An aspartate set among helical glutamates marks the binding site on phosphoribosyl-ATP pyrophosphatase from Pyrodictiaceae. An arginine borders this acidic patch, and a group of hydrophobic and aromatic residues lies nearby. The binder is a 119-residue nanobody. All structures and binding effects described here come from computation, and none has been measured.

Target sequence: MSTTLGFLDHLYKVVLDRIKNPRPGSYTATIAKQGLPFAVKKVLEESGELGIELLVGSRQRVVEEAADLLYHLLVALALKGVDVKDVAKELVKRHESRTR

Starting nanobody: EVQLVESGGGLVQPGGSLTLSCAASGFTFSSVSMAWYRQAPGKKRELVAGIDTEGDTRYMDSVKGRFTISRDNAKNSVYLQMNSLRAEDTAVYYCATKVPEGFATERVWGQGTLVTVSS

Structure prediction before any mutation:
């Protein structure tokens, strides 16, 4: 399994599958049942926790909170119907359209 | 069942010391980071100190040099040594962790232990 950011595309597909085909005990399915407002709440909470760890935490704690934020972001995007690849395309567009 | 049970709170005079303890069960203690939070009356719960799985610690500025967090993985316990206590340290202190839940973690809290710093 890839340990690069390419894994985020794979993880997005897993998140979509868990939303469409919920499994007993799946945390993703639980978030999906609660809906987009709950997923948004988690994104905001994890963003704040990451901020604290960036200011005062260890490298390990930063990595853990960044992972929590990224995961919940992918769930929220999936619930809104936004593919993570479209986010990447937007960043590429901005990069290619800029002059130094 | 994931449980965190705090103990060691009490009444202490300014300048005094207390040691808080937190016993953990229901998860692999050595694989998660641990933290102490506190909540004073009318205020939001705030991080006090944390310790990760490698033993690296973090502290809020107002407690640096006065409080020490430590962990004992053999006893599934985390501790908060509080020295040079001040009235503003009065709060309910909570042991906390984040345990694996699928691709994320879920925050778990203990019941809290009251620390009162008063003359």
């Amino acid at each position: 399994m890839s340990t690069t950011l390419g894994f985020l595309d794979h993880l997005y597909k897993v998140v979509l599958d868990r939303i469409k085909n919920p499994r007993p005990g799946s945390y993703t399915a639980t978030i999906a049942k609660q809906g987009l407002p709950f997923a948004v709440k988690k994104v905001l909470e994890e963003s704040g926790e990451l901020g604290i760890e960036l200011l005062v935490g260890s490298r390990q704690r930063v990595v853990e909170e960044a992972a929590d934020l990224l995961y919940h972001l992918l769930v929220a995007l999936a619930l809104k119907g936004v593919d993570v690849k479209d986010v990447a395309k937007e960043l590429v567009k901005r990069h290619e359209s800029r002059t130094r | 069942e994931v449980q965190l049970v705090e103990s060691g709170g009490g009444l202490v005079q300014p300048g005094g010391s207390l040691t808080l303890s937190c016993a953990a069960s229901g998860f692999t203690f050595s694989s998660v980071s641990m933290a102490w939070y506190r909540q004073a009356p009318g205020k939001k719960r705030e991080l006090v100190a944390g310790i990760d799985t490698e033993g690296d610690t973090r502290y809020m500025d107002s407690v640096k040099g006065r409080f020490t967090i430590s962990r004992d993985n053999a006893k599934n316990s985390v501790y908060l040594q509080m020295n040079s206590l001040r009235a503003e340290d009065t709060a309910v202190y909570y042991c906390a962790t984040k345990v694996p839940e699928g691709f994320a973690t879920e925050r778990v809290w203990g019941q809290g232990t009251l620390v009162t710093v008063s003359s």

Numbering runs sequentially along each chain, not by an antibody scheme, and every swap is in the binder. At the start, binder CDR3 meets the acidic patch through Lys98, Thr105 and Arg107, and the hydrophobic group through Phe103. CDR1 and CDR2 lie around target Arg61.

The interaction made by the S33K+K98Y+T105Y variant is predicted to lose a great deal of strength against the starting design. Originally, binder Lys98 forms salt bridges with target Glu46, Glu49, Glu65 and Asp68, Thr105 hydrogen-bonds to target Asp68, and Ser33 rests on target Arg61. The variant cannot be placed reliably. Losing the lysine's charge is a likely cause, though the swaps are not separated.

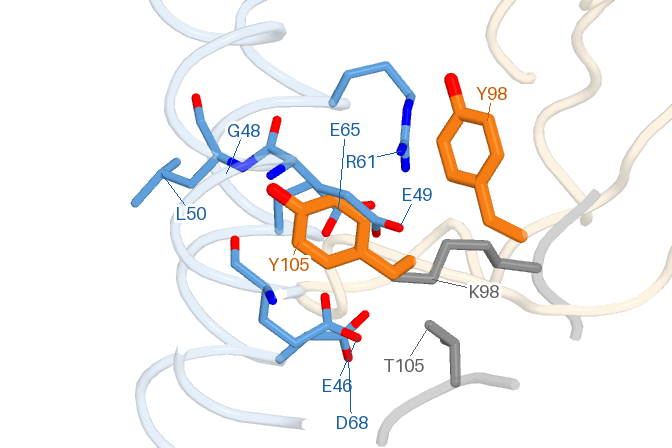
K98Y and T105Y are laid onto the earlier pose, with old side chains in gray, new ones in orange, and target residues including Glu46, Glu49, Glu65 and Asp68 in blue. Throughout, dashed lines are the polar contacts of just the one model drawn; the discussion ignores those that don't recur across predictions.

S33R alone amounts to a predicted setback. The small CDR1 serine lies against target Arg61, and no dependable pose emerges with arginine in its place. A long, positive side chain probably crowds or repels the target's own arginine.

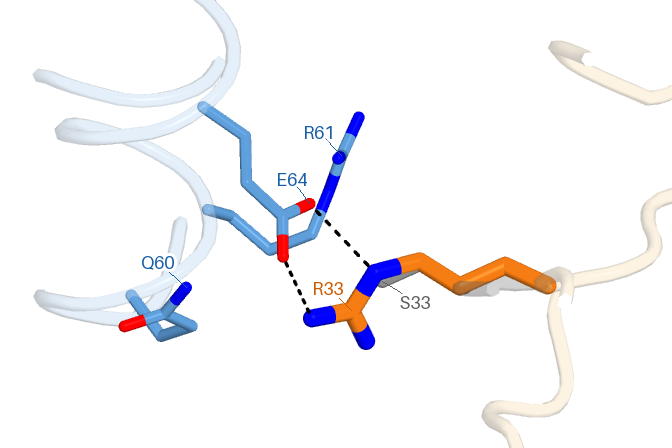
S33R is shown with target Gln60, Arg61 and Glu64.

With D56I+T105I, the nanobody is expected to bind far more loosely than the start, and its placement is uncertain. Binder Asp56 in CDR2 only grazes target Ser58, whereas Thr105 hydrogen-bonds to target Asp68 through both backbone and side chain. Isoleucine has no hydroxyl to offer that carboxylate, which makes T105I the likelier cause.

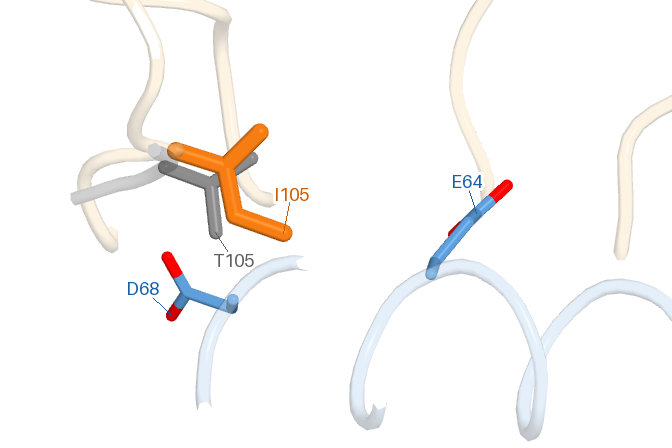
T105I is shown with target Glu64 and Asp68.

In the T53S+T105R variant, the modelled bond with the target is stronger than in the starting design. Binder Arg105 forms salt bridges with target Glu64, Glu65 and Asp68. These plausibly outweigh its closeness to the positive target Arg61 and the loss of CDR2 hydrogen bonds, from position 53 to target Gln60 and from Asp52 to target Ser58. Both swaps are carried forward.

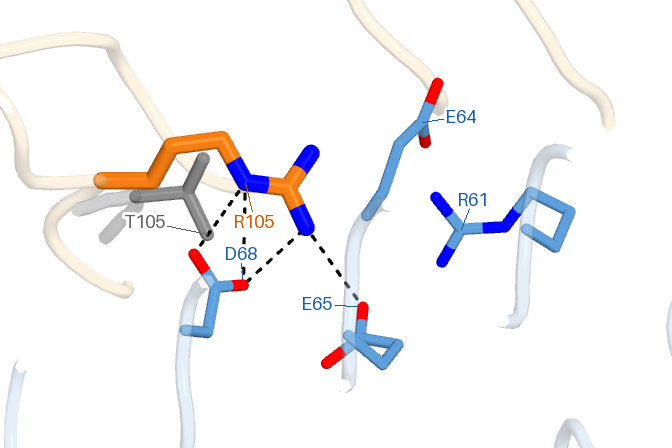
T105R appears among target Arg61, Glu64, Glu65 and Asp68.

The computed interaction of K98H+R105H weakens sharply against the best design so far. Binder Lys98 and Arg105 both pair with the acidic patch, and the double histidine variant finds no credible pose. Histidine is shorter and mostly uncharged at neutral pH, so it probably cannot sustain those salt bridges.

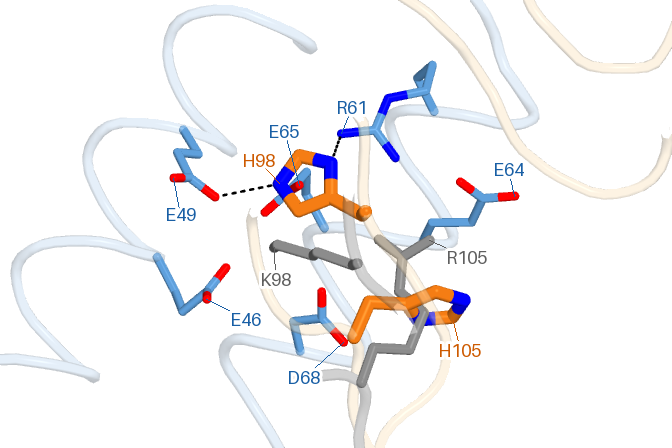
K98H and R105H are drawn with target Glu46, Glu49, Glu64, Glu65 and Asp68.

For E101F+R105K+E106L, the prediction is a setback. Binder Lys105 keeps the salt bridge to target Glu64 but not those to Glu65 and Asp68, holding the aspartate by a backbone hydrogen bond instead. Binder Phe101 and Leu106 still touch target Tyr27, but the hydrogen bond from Glu101 to that tyrosine's backbone disappears. Either polar loss could contribute.

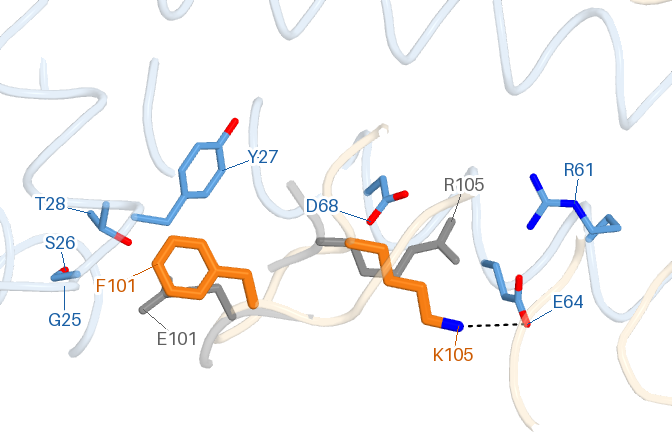
R105K and E101F are drawn with target Gly25, Tyr27, Glu64 and Asp68.

Carrying S33V+D56N+E101L, the nanobody is predicted to bind much more loosely. Binder Leu101 stays against target Tyr27 without the hydrogen bond, Val33 presses on target Arg61, and position 56 has no lasting contact before or after. The missing bond and a branched side chain at 33 may both matter, but the contacts do not fully explain so large a drop.

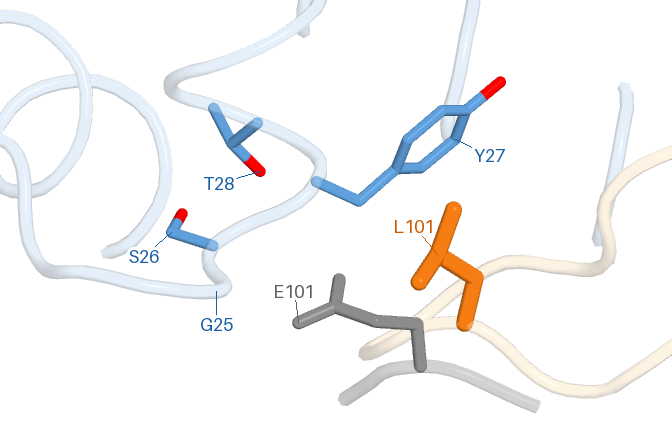
E101L is shown beside target Gly25, Ser26, Tyr27 and Thr28.

In the E101I variant, the computed bond is weaker than in the best design so far. Isoleucine preserves contact with target Tyr27 but gives up the hydrogen bond to its backbone and the contact with target Ser26. Binder Phe103 also exchanges target Phe7 for Tyr71. In this pose, the glutamate's polar contact seems worth more than added hydrophobic surface.

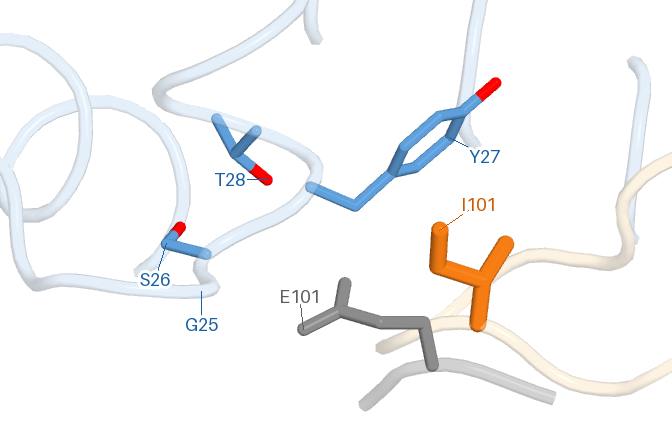
E101I is shown beside the target stretch from Gly25 to Thr28.

The modelled interaction of R58G gains strength over the best design so far. Binder Arg58 in CDR2 forms a salt bridge with target Glu53 but also sits near the like charge of target Arg61. With glycine there, the pose shifts: binder Ser33 settles on Arg61 and hydrogen-bonds to target Glu64, while the backbone of binder Met34 bonds to Arg61. Relief of bulk or repulsion may permit this fit. Binder Glu101 loses its hydrogen bond to target Tyr27 in the move. The swap is kept.

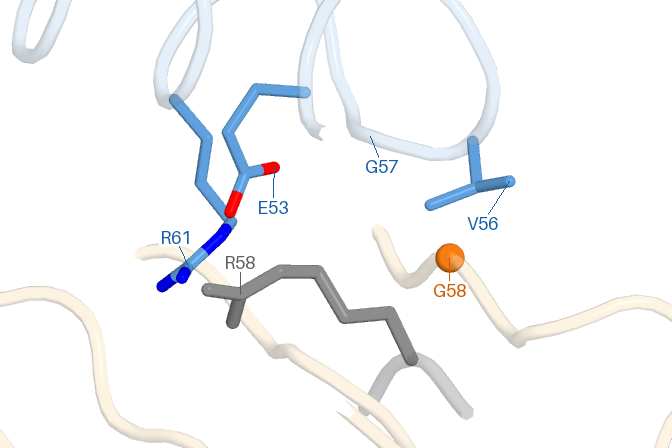
R58G appears with target Glu53, Val56, Gly57 and Arg61.

D52L+R105K comes out as a large predicted setback, with no trustworthy pose. Leucine cannot reproduce the hydrogen bond from binder Asp52 to target Ser58. Lysine retains the charge at 105 but lacks arginine's broad guanidinium group, which may be needed to span target Glu64, Glu65 and Asp68. The share of each swap is unknown.

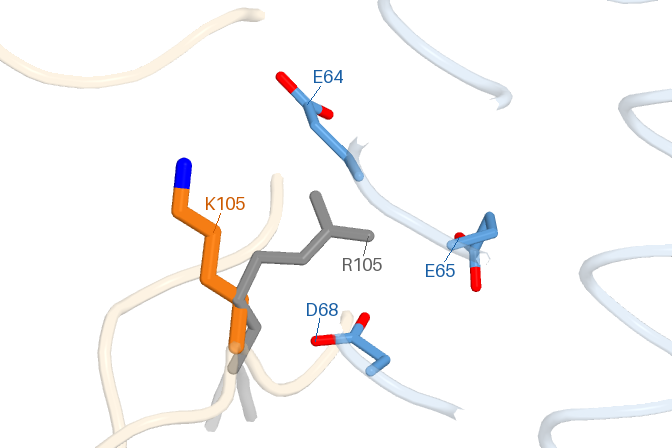
R105K is drawn with target Glu64, Glu65 and Asp68.

With S53T+E101I+A104G, the nanobody is expected to bind more tightly. Binder Thr53 keeps the serine's hydrogen bond to target Gln60, and Ile101 lies on target Tyr27. Binder Gly104 gives up most of alanine's contact with target Tyr27 and Tyr71, while Arg105 gains close contact with target Asp68, perhaps because the loop adjusts more freely. E101I, unfavorable earlier, may cost less now that the glutamate's hydrogen bond is already gone. No single swap can take the credit, and all three are carried forward.

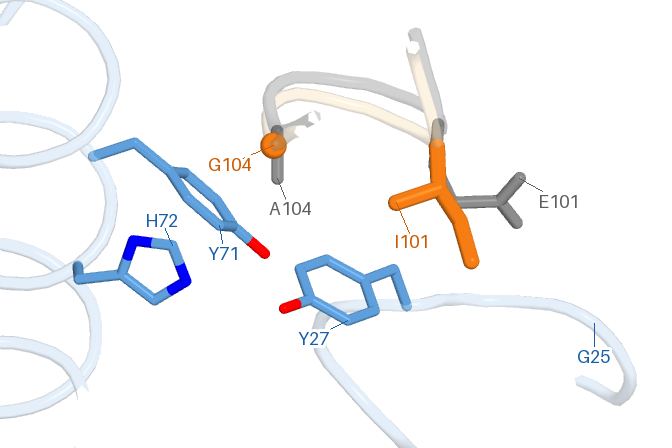
A104G and E101I appear with target Gly25, Tyr27, Tyr71 and His72.

In the G58N variant, the predicted bond is weaker than in the best design so far. Asparagine adds contact with target Val56 and Gly57, but the backbone hydrogen bond from binder Met34 to target Arg61 is lost. That bond is also absent with arginine at 58, suggesting that a side chain here hinders the seating of CDR1.

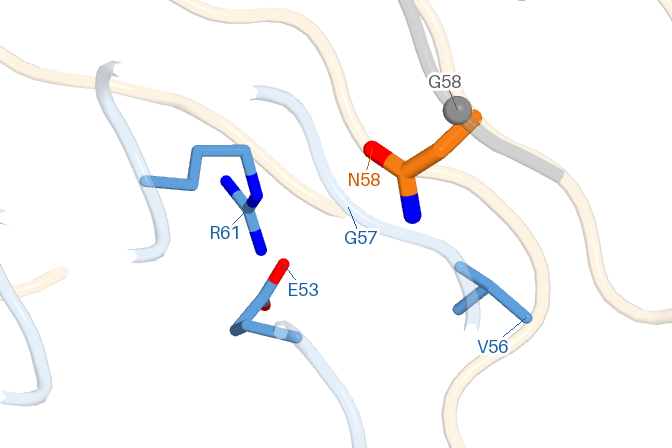
G58N is shown with target Glu53, Val56, Gly57 and Arg61.

The interaction made by F103N+R105E loses much of its computed strength, and the complex cannot be modelled with confidence. Asparagine removes the binder ring that lies against target Leu11, Val14 and Tyr71. Glutamate at 105 would face target Glu64, Glu65 and Asp68 with a like charge. Lost hydrophobic contact and new repulsion are both plausible causes.

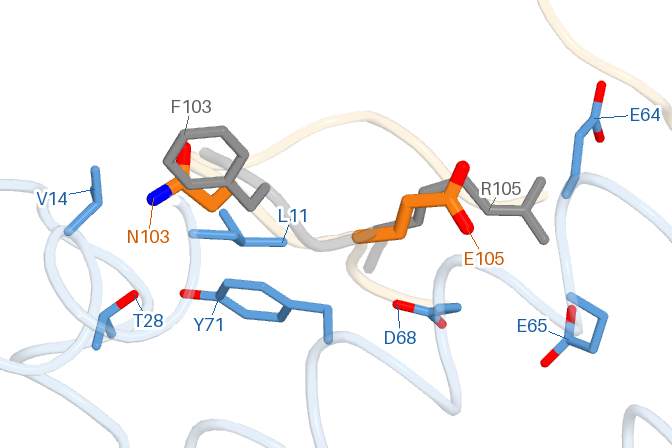
R105E and F103N are drawn with target Leu11, Val14, Glu64, Glu65, Asp68 and Tyr71.

For S33N, the modelled result is a setback. Asparagine, like serine, touches target Arg61 and hydrogen-bonds to target Glu64, so the contacts do not explain the difference. Limited room would fit the pattern, since every variant with a larger residue at 33 fares worse.

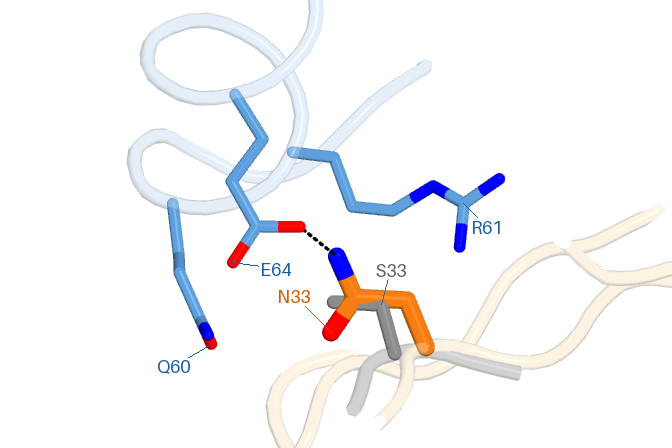
S33N appears beside target Gln60, Arg61 and Glu64.

With I51E, the nanobody is predicted to bind about as well as the best design so far. This CDR2 position only brushes target Arg61 with either side chain, and the glutamate forms no salt bridge. Binder Leu47 gains a contact with target Val56 to no clear benefit, and the swap is not retained.

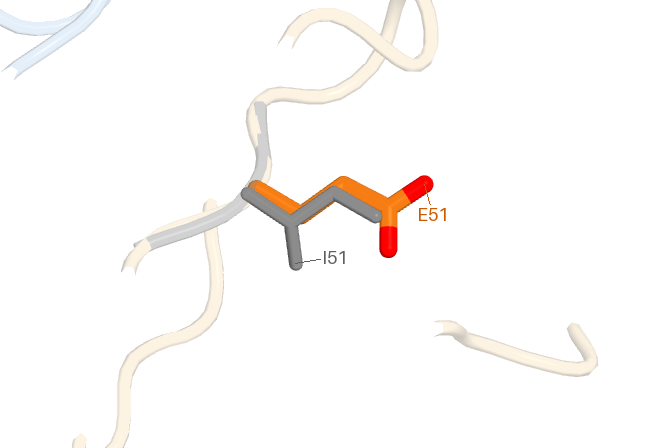
I51E is shown with no target residue close enough to draw.

In the D52Q+E54Q+R105Y variant, the expected bond is far weaker than in the best design so far, and no reliable pose is found. Tyrosine cannot replace the salt bridges of binder Arg105, and glutamine may disturb the fit of Asp52 against target Ser58 and Gln60. Binder Glu54 scarcely reaches target Gln60, so its swap probably matters least.

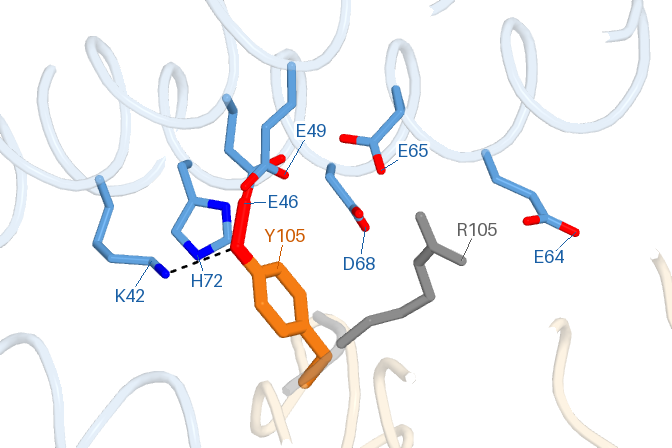
R105Y is drawn with target residues including Glu46, Glu49, Glu64, Glu65 and Asp68.

The best design overall is the start with R58G+E101I+A104G+T105R, position 53 having returned to threonine. It is predicted to bind far better than the start, through a confidently modelled interface.

Final sequence: EVQLVESGGGLVQPGGSLTLSCAASGFTFSSVSMAWYRQAPGKKRELVAGIDTEGDTGYMDSVKGRFTISRDNAKNSVYLQMNSLRAEDTAVYYCATKVPIGFGRERVWGQGTLVTVSS

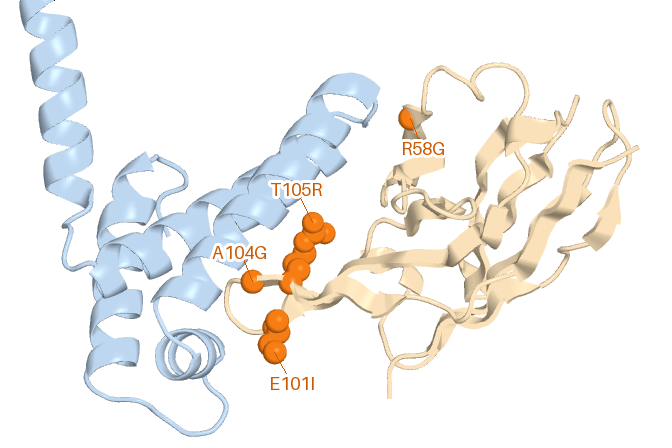
The whole final complex shows the target in pale blue, the binder in pale orange, and side chains that differ from the start as orange spheres.

The predictions favor a binder that answers the acidic patch with long, positive CDR3 side chains: Lys98 for target Glu46, Glu49, Glu65 and Asp68, Arg105 for target Glu64, Glu65 and Asp68, and Arg107 for target Glu49. Beside them, aromatic Phe103 covers target Leu11, Val14 and Tyr71, and Ile101 rests on target Tyr27, although that isoleucine is supported only alongside Gly58, Thr53 and Gly104. Around target Arg61, small residues are preferred, with Gly58 and Ser33 apparently letting the Met34 backbone reach it. Short, polar Asp52 and Thr53 supply hydrogen bonds to target Ser58 and Gln60, and framework Leu47 meets target Ile52.

The predictions disfavor larger side chains at binder positions 33 and 58, and replacing Glu101 while it still holds its hydrogen bond. They also disfavor every variant that gives up Lys98, Asp52, Phe103 or Arg105, even with lysine at 105, though those swaps are seen only in combination with others.